User: A phenylalanine in a helix of the target, a bacterial HTH OST-type domain-containing protein, lies beneath the CDR3 loop of this nanobody, with lysines and arginines around the site. The sequences are numbered sequentially, without an antibody scheme.

Target: MRKESIPVDLDIVNDIIKELFNKKDVIRTSDIIRQYCGGFYSNKGISAFRSFNAQFGKLLKRNEEFLGIHEVRAGVSEKDDLDHPTTTSEWEGSVS

Starting nanobody: QVKLQESGGGLVQPGESLTLSCAVSVRGISIDEMGWYRQAPGKQREMVASIDNDGNTEYLDSVKGRFTVSRDNTKNTVKLQMNSLKPEDTAIYYCNAAVIEGATFDNYWGQGTQVTVSS

Structure prediction before any mutation:
Amino acid sequence: MRKESIPVDLDIVNDIIKELFNKKDVIRTSDIIRQYCGGFYSNKGISAFRSFNAQFGKLLKRNEEFLGIHEVRAGVSEKDDLDHPTTTSEWEGSVS
Amino acid sequence: QVKLQESGGGLVQPGESLTLSCAVSVRGISIDEMGWYRQAPGKQREMVASIDNDGNTEYLDSVKGRFTVSRDNTKNTVKLQMNSLKPEDTAIYYCNAAVIEGATFDNYWGQGTQVTVSS
């Protein structure tokens, strides 16, 4: 049937992560999404990519070595940019 | 490559149940998340249910408690149990598979199966 592909520029993600760690010791997937996409929204009401936030988090996890991060907490409650409840993950910088 | 084929659609009366099934053919890659979307004429496609490799599910609010998504990795199938069907559930239902390859999100779609709930 149909295949749709969305590439993510890991160099841009890496720059965002560095900027976030300049301000915090722990950063969230939602913080990275806000900078990369221009906003953070819950999966409700988003078109064919409703699970984008979860997929973005999995992409971060699979690229932990390149990005220099590791997950320290999952399922952290927060609100999206339209004040809808949702969850996110938290990351710390890897020591090596 | 990922290939998806839906089955199980049909015409039913309000309050009845249907089970949609999606046969998944995949070679050399792991599917990260699967789900069901639906599209009624003149409306935008909307996510109905999703399930990831850990068994975490997400549902459209209007179907919570009526629909259940499940995944059988050994048979490479995903199913949608649709109970207490209502006329507003009438739509073409599409199976979706999401694959994360390196730094790319790949989404694959089936051909769709019609579900009609008569009034």

How does the loop sit?

Advisor: It pairs backbone to backbone with the target's N-terminal strand and reaches onto the helix carrying that residue, Phe56. All structures and binding outcomes here are computational estimates, and none has been measured. Each variant is compared with the baseline, the best design so far.

User: In CDR3, Ala103 pairs with target Val8 and touches Leu10, while Asp106 has a salt bridge to target Lys3 and a hydrogen bond to Ser5. Would Ala103Ile + Asp106Tyr make a stronger or weaker binder?

Advisor: Much weaker, by prediction, with no reliable placement on the target. The bulkier side chains may crowd the strand pairing, but neither change can be blamed individually.

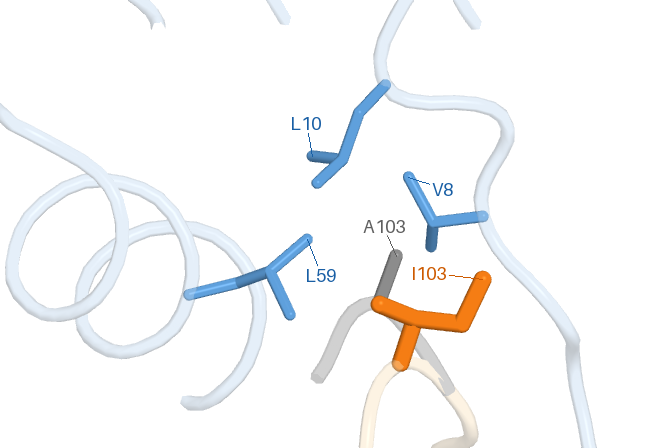
Ala103Ile near target Val8, Leu10 and Leu59, with the old side chain gray, the new one orange and target residues blue. Only one of the repeated predictions is pictured each time, with dashes for its possible hydrogen bonds; only those that persist from model to model count as bonds in the text.

User: Asp32 in CDR1 bonds to target Lys58 and Arg62. Phe105 in CDR3 nestles among target Ile6, Val8, Phe52, Gln55, Phe56 and Leu59. Does Asp32Tyr + Phe105Val gain or lose affinity?

Advisor: It is predicted to lose affinity, and its position is uncertain. Valine probably underfills the hydrophobic pocket, and tyrosine cannot keep the Arg62 salt bridge. Either could be responsible.

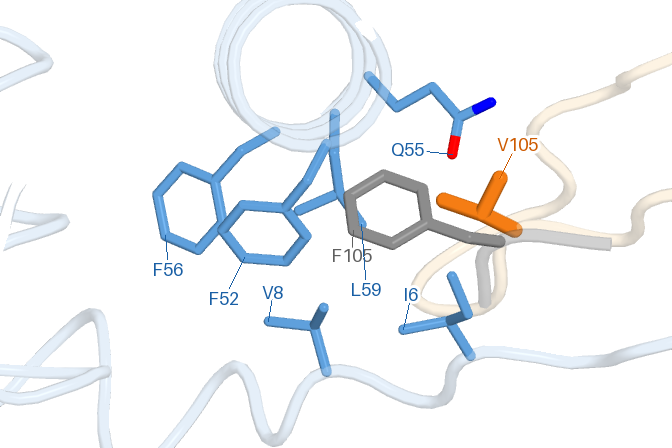
Phe105Val among target Ile6, Val8, Phe52, Gln55, Phe56 and Leu59.

User: Glu58 in the binder's CDR2 hydrogen-bonds to target Asn43. With Glu58Asp, would the complex be more or less stable?

Advisor: About equally stable, as modelled. The shorter acid makes no lasting contact, and binder Met47 leaves target Arg50, so those interactions seem to contribute little here.

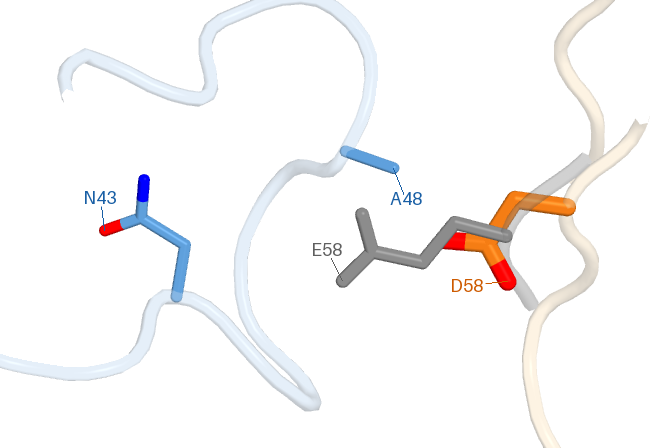
Glu58Asp beside target Asn43 and Ala48.

User: Asn53 in CDR2 only grazes target Lys58, and Asp106 engages target Lys3 and Ser5. How would you describe the impact of Asn53Asp + Asp106Asn?

Advisor: Positive, the prediction suggests, and this becomes the baseline. Asp53 forms a salt bridge with Lys58. Asn106 gives up the bridge to Lys3 but still touches it and bonds to Ser5. The new charge pair is a plausible cause, though this variant alone cannot separate the changes.

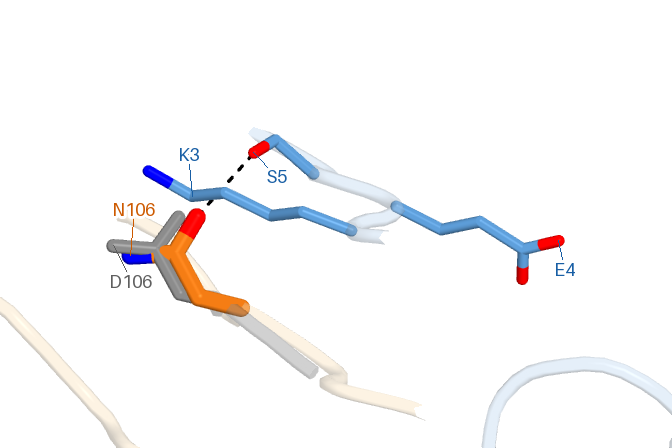
Asp106Asn beside target Lys3, Glu4 and Ser5.

User: Does Asn106Asp, restoring the acid beside target Lys3 and Ser5, do anything to binding?

Advisor: Not really, it is computed to be neutral. Asp106 makes the same contacts as asparagine, without recovering its salt bridge. That points to Asn53Asp as the source of the previous gain. The baseline keeps Asn106.

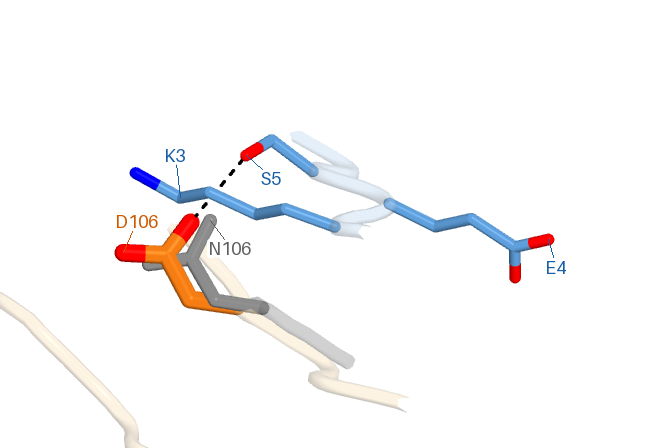
Asn106Asp beside target Lys3, Glu4 and Ser5.

User: Glu33 in CDR1 hydrogen-bonds to target Ser51. Would you call Glu33Asp a stronger or weaker binder?

Advisor: Neither; predicted binding is comparable. Asp33 trades that bond for a salt bridge with target Lys58. The lysine already has acidic partners, so another may add little.

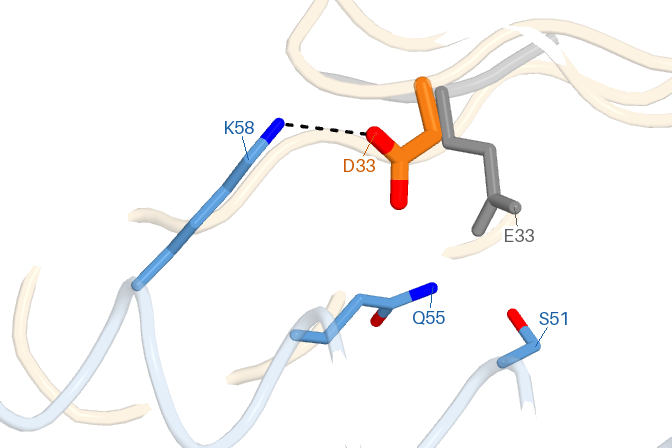
Glu33Asp near target Ser51, Gln55 and Lys58.

User: Tyr108, at the end of CDR3, rests against target Met1 and Lys3. Does Tyr108Asp gain or lose affinity?

Advisor: It loses affinity in the prediction. Asp108 touches Lys3 without forming a salt bridge, and the Met1 contact goes. Binder Trp109 also slips off target Glu4, while binder Arg45 moves away from target Arg2. A broad ring probably covers this end of the strand better than a small acid.

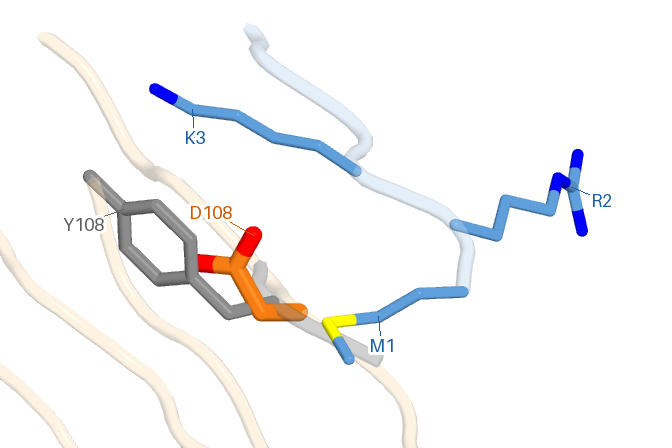
Tyr108Asp near target Met1, Arg2 and Lys3.

User: Asn106 touches target Lys3 and bonds to Ser5. If Asn106Arg went in, would the complex be more or less stable?

Advisor: Less stable, as computed. The Ser5 bond survives, but arginine puts positive charge near Lys3, and binder Trp109 loses its packing against target Glu4. Repulsion is a likely reason, since both neutral and acidic residues are tolerated here.

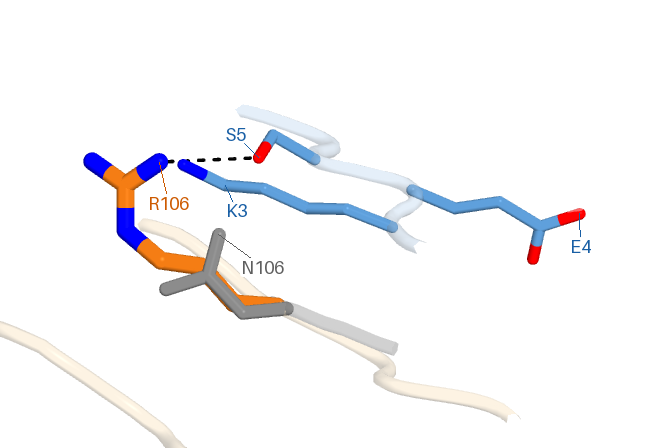
Asn106Arg beside target Lys3, Glu4 and Ser5.

User: What is the impact of Tyr108Phe, which takes the hydroxyl off the ring lying against target Met1 and Lys3?

Advisor: Most likely negligible, going by the prediction. Phe108 stays against Lys3 but not Met1, so both the hydroxyl and the Met1 contact appear dispensable.

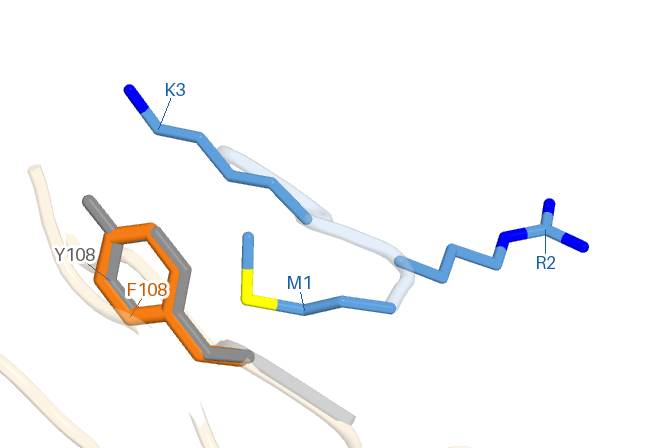
Tyr108Phe near target Met1, Arg2 and Lys3.

User: Does Tyr108Gly, at that same spot by target Met1 and Lys3, affect binding?

Advisor: Yes, it is predicted to weaken it greatly, leaving no dependable binding arrangement. Glycine removes the packing surface and may loosen the base of the loop. Taken together, the variants here suggest that the aromatic ring matters.

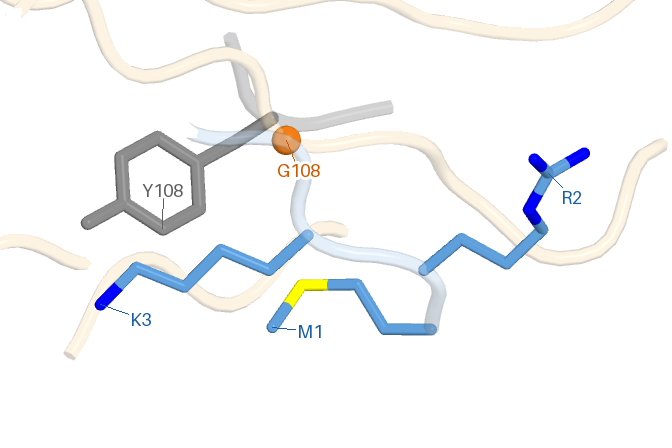
Tyr108Gly near target Met1, Arg2 and Lys3.

User: Would Asn106Gln, lengthening the amide that meets target Lys3 and Ser5, give a stronger or weaker binder?

Advisor: Neither; modelled binding is much as before. Gln106 lets go of Lys3 and keeps the Ser5 bond. Asparagine, aspartate and glutamine all seem to serve, which supports charge, or possibly greater bulk, as arginine's problem.

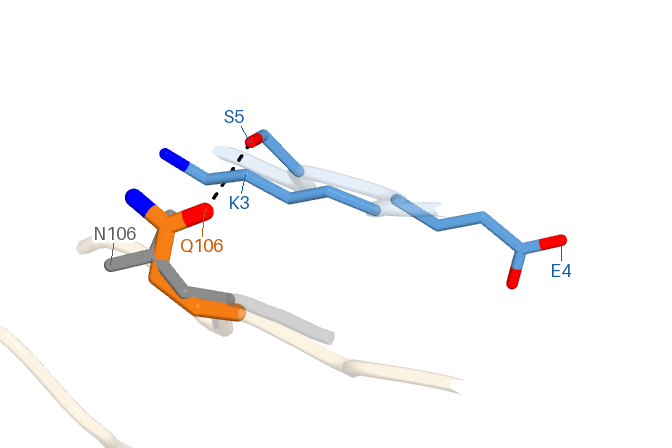
Asn106Gln beside target Lys3, Glu4 and Ser5.

User: Asn107 in CDR3 pairs with the backbone of target Glu4 and leans on Phe49. Does Asn107Gln gain or lose affinity?

Advisor: Neither; predicted affinity is conserved. Gln107 keeps the pairing and exchanges Phe49 for a hydrogen bond to target Ser51, while binder Phe105 loses side-chain contact with target Ile6. These shifts may roughly cancel.

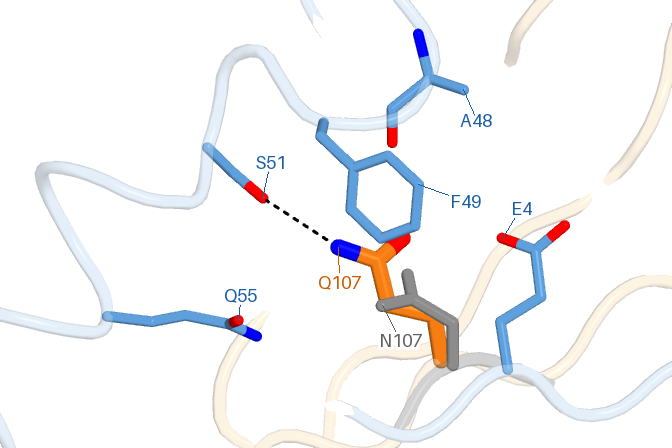
Asn107Gln near target Glu4, Ala48, Phe49, Ser51 and Gln55.

User: With Asn107Asp at that position by target Glu4 and Phe49, would the complex be more or less stable?

Advisor: More stable, by prediction, so Asp107 joins the baseline. It retains the Glu4 backbone pairing, loses Phe49 and gains no partner, so the contacts do not explain the improvement. Extra negative charge may suit this generally basic site.

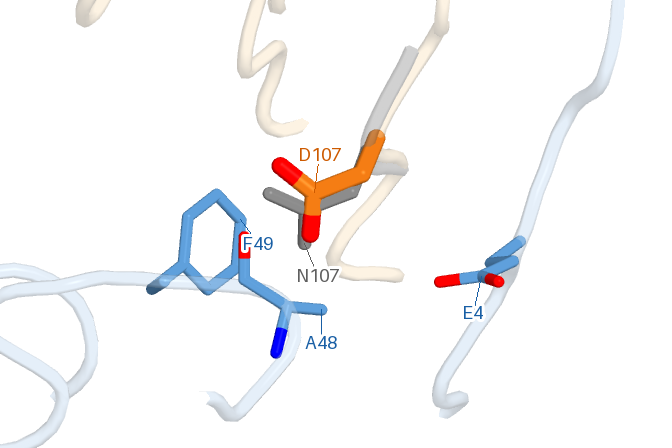
Asn107Asp near target Glu4, Ala48 and Phe49.

User: In CDR3, Ile100 lies against target Gln55, Lys58 and Leu59, with a backbone bond to Arg62. Thr104 touches target Ser5 and Pro7. What impact does Ile100Met + Thr104Asn have?

Advisor: A strongly negative one is predicted. Met100 contacts Lys58, Leu59 and Arg62 but loses Gln55 and the backbone bond, and Asn104 retains only Pro7. Binder Gly102 loses its bond to target Asn63, and binder Asp107 comes near the like-charged target Glu4. Replacing beta-branched residues, which favor extended backbones, may unsettle the loop, but their separate effects are unknown.

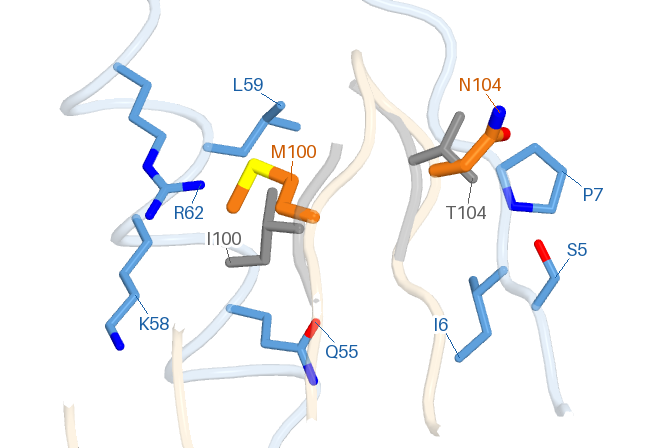
Ile100Met + Thr104Asn near target Ser5, Pro7, Gln55, Lys58, Leu59 and Arg62.

User: Does Ile100Gln on its own, against target Gln55, Lys58, Leu59 and Arg62, do anything to binding?

Advisor: Yes, it strengthens computed binding and is carried forward. Gln100 preserves the packing and hydrogen-bonds to Arg62 and to both the backbone and side chain of Gln55. Binder Asp32 also gains a bond to Gln55 and packs against Lys58. Glutamine probably suits this partly polar surface because its stem can pack while its tip bonds. The Gly102 bond to target Asn63 disappears here too, so that loss alone is unlikely to explain the previous result.

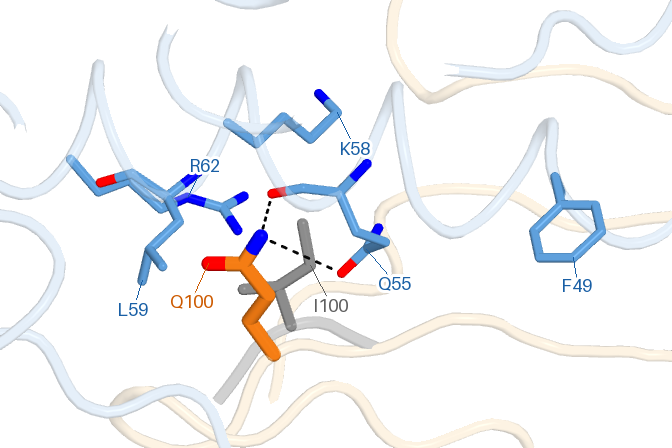
Ile100Gln near target Phe49, Gln55, Lys58, Leu59 and Arg62.

User: The binder's Ser50, in CDR2, hydrogen-bonds to the target's Arg50. Would Ser50Val be a stronger or weaker binder?

Advisor: Stronger, in the prediction, making it the new baseline. Val50 merely brushes Arg50, but binder Met47 gains contact with target Asn43 and a backbone bond to Ser47, and binder Asp61 forms a salt bridge with target Lys44. Meanwhile, binder Asp32 and Gln100 lose some interactions with target Gln55. The gain seems indirect, perhaps from the framework settling closer to the target.

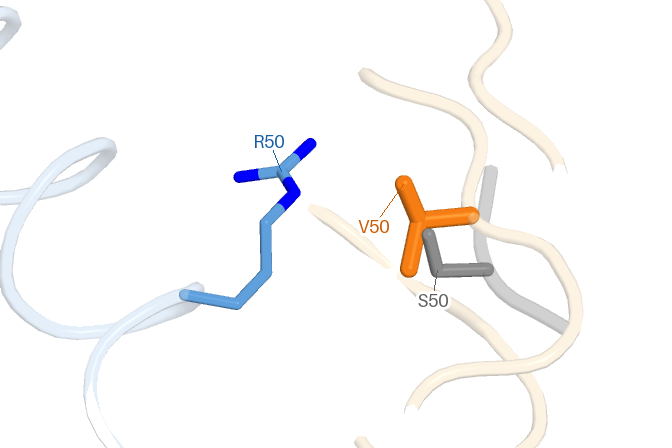
Ser50Val beside target Arg50.

User: Glu101 in CDR3 makes only glancing contact with target Lys3. Does Glu101Ala gain or lose affinity?

Advisor: It is expected to lose a great deal, and no trustworthy complex emerges. So slight a contact does not explain this. Glu101 may support the loop's shape or provide longer-range attraction to the basic site.

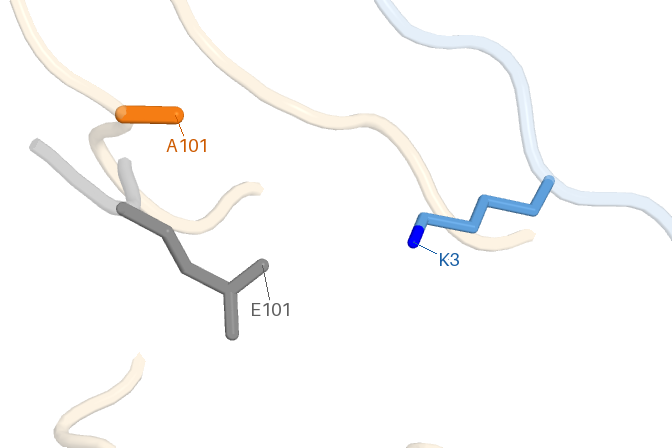
Glu101Ala near target Lys3, with the variant laid onto the earlier design's pose.

User: Which design comes out best overall?

Advisor: The one carrying Ser50Val + Asn53Asp + Ile100Gln + Asp106Asn + Asn107Asp. It is predicted to bind far better than the starting nanobody, with a confidently modelled interface.

Final nanobody: QVKLQESGGGLVQPGESLTLSCAVSVRGISIDEMGWYRQAPGKQREMVAVIDDDGNTEYLDSVKGRFTVSRDNTKNTVKLQMNSLKPEDTAIYYCNAAVQEGATFNDYWGQGTQVTVSS

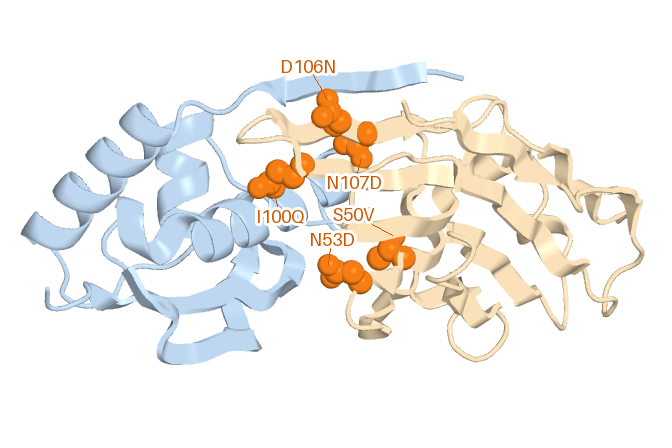
The whole final complex, with the target pale blue, the binder pale orange and side chains that differ from the start as orange spheres.

User: What does this target want from a binder?

Advisor: The predictions favor an extended stretch, binder positions 103 to 109, pairing with the target's backbone at Val8, Ile6, Glu4 and Arg2. Within it, Phe105 fills the hydrophobic pocket by target Phe52, Phe56 and Leu59, although it is never changed alone. Position 108 does best with an aromatic ring against target Lys3, position 106 with an amide or aspartate bonding to target Ser5, and position 107 with aspartate, which in the final model bonds to target Ser51 and Gln55.

Around that core, they favor acids facing the target's basic residues: Asp53 at Lys58, Asp32 at Arg62, Asp61 at Lys44, and Glu33 and Glu58 at Arg50. Of these, Asp53 has the clearest support. Glutamine suits binder position 100 and valine suits position 50.

They argue against arginine at 106, aspartate or glycine at 108, and alanine in place of Glu101, however minor its contact looks. The pairs Ala103Ile + Asp106Tyr, Asp32Tyr + Phe105Val and Ile100Met + Thr104Asn are also disfavored, with the responsible change in each unresolved.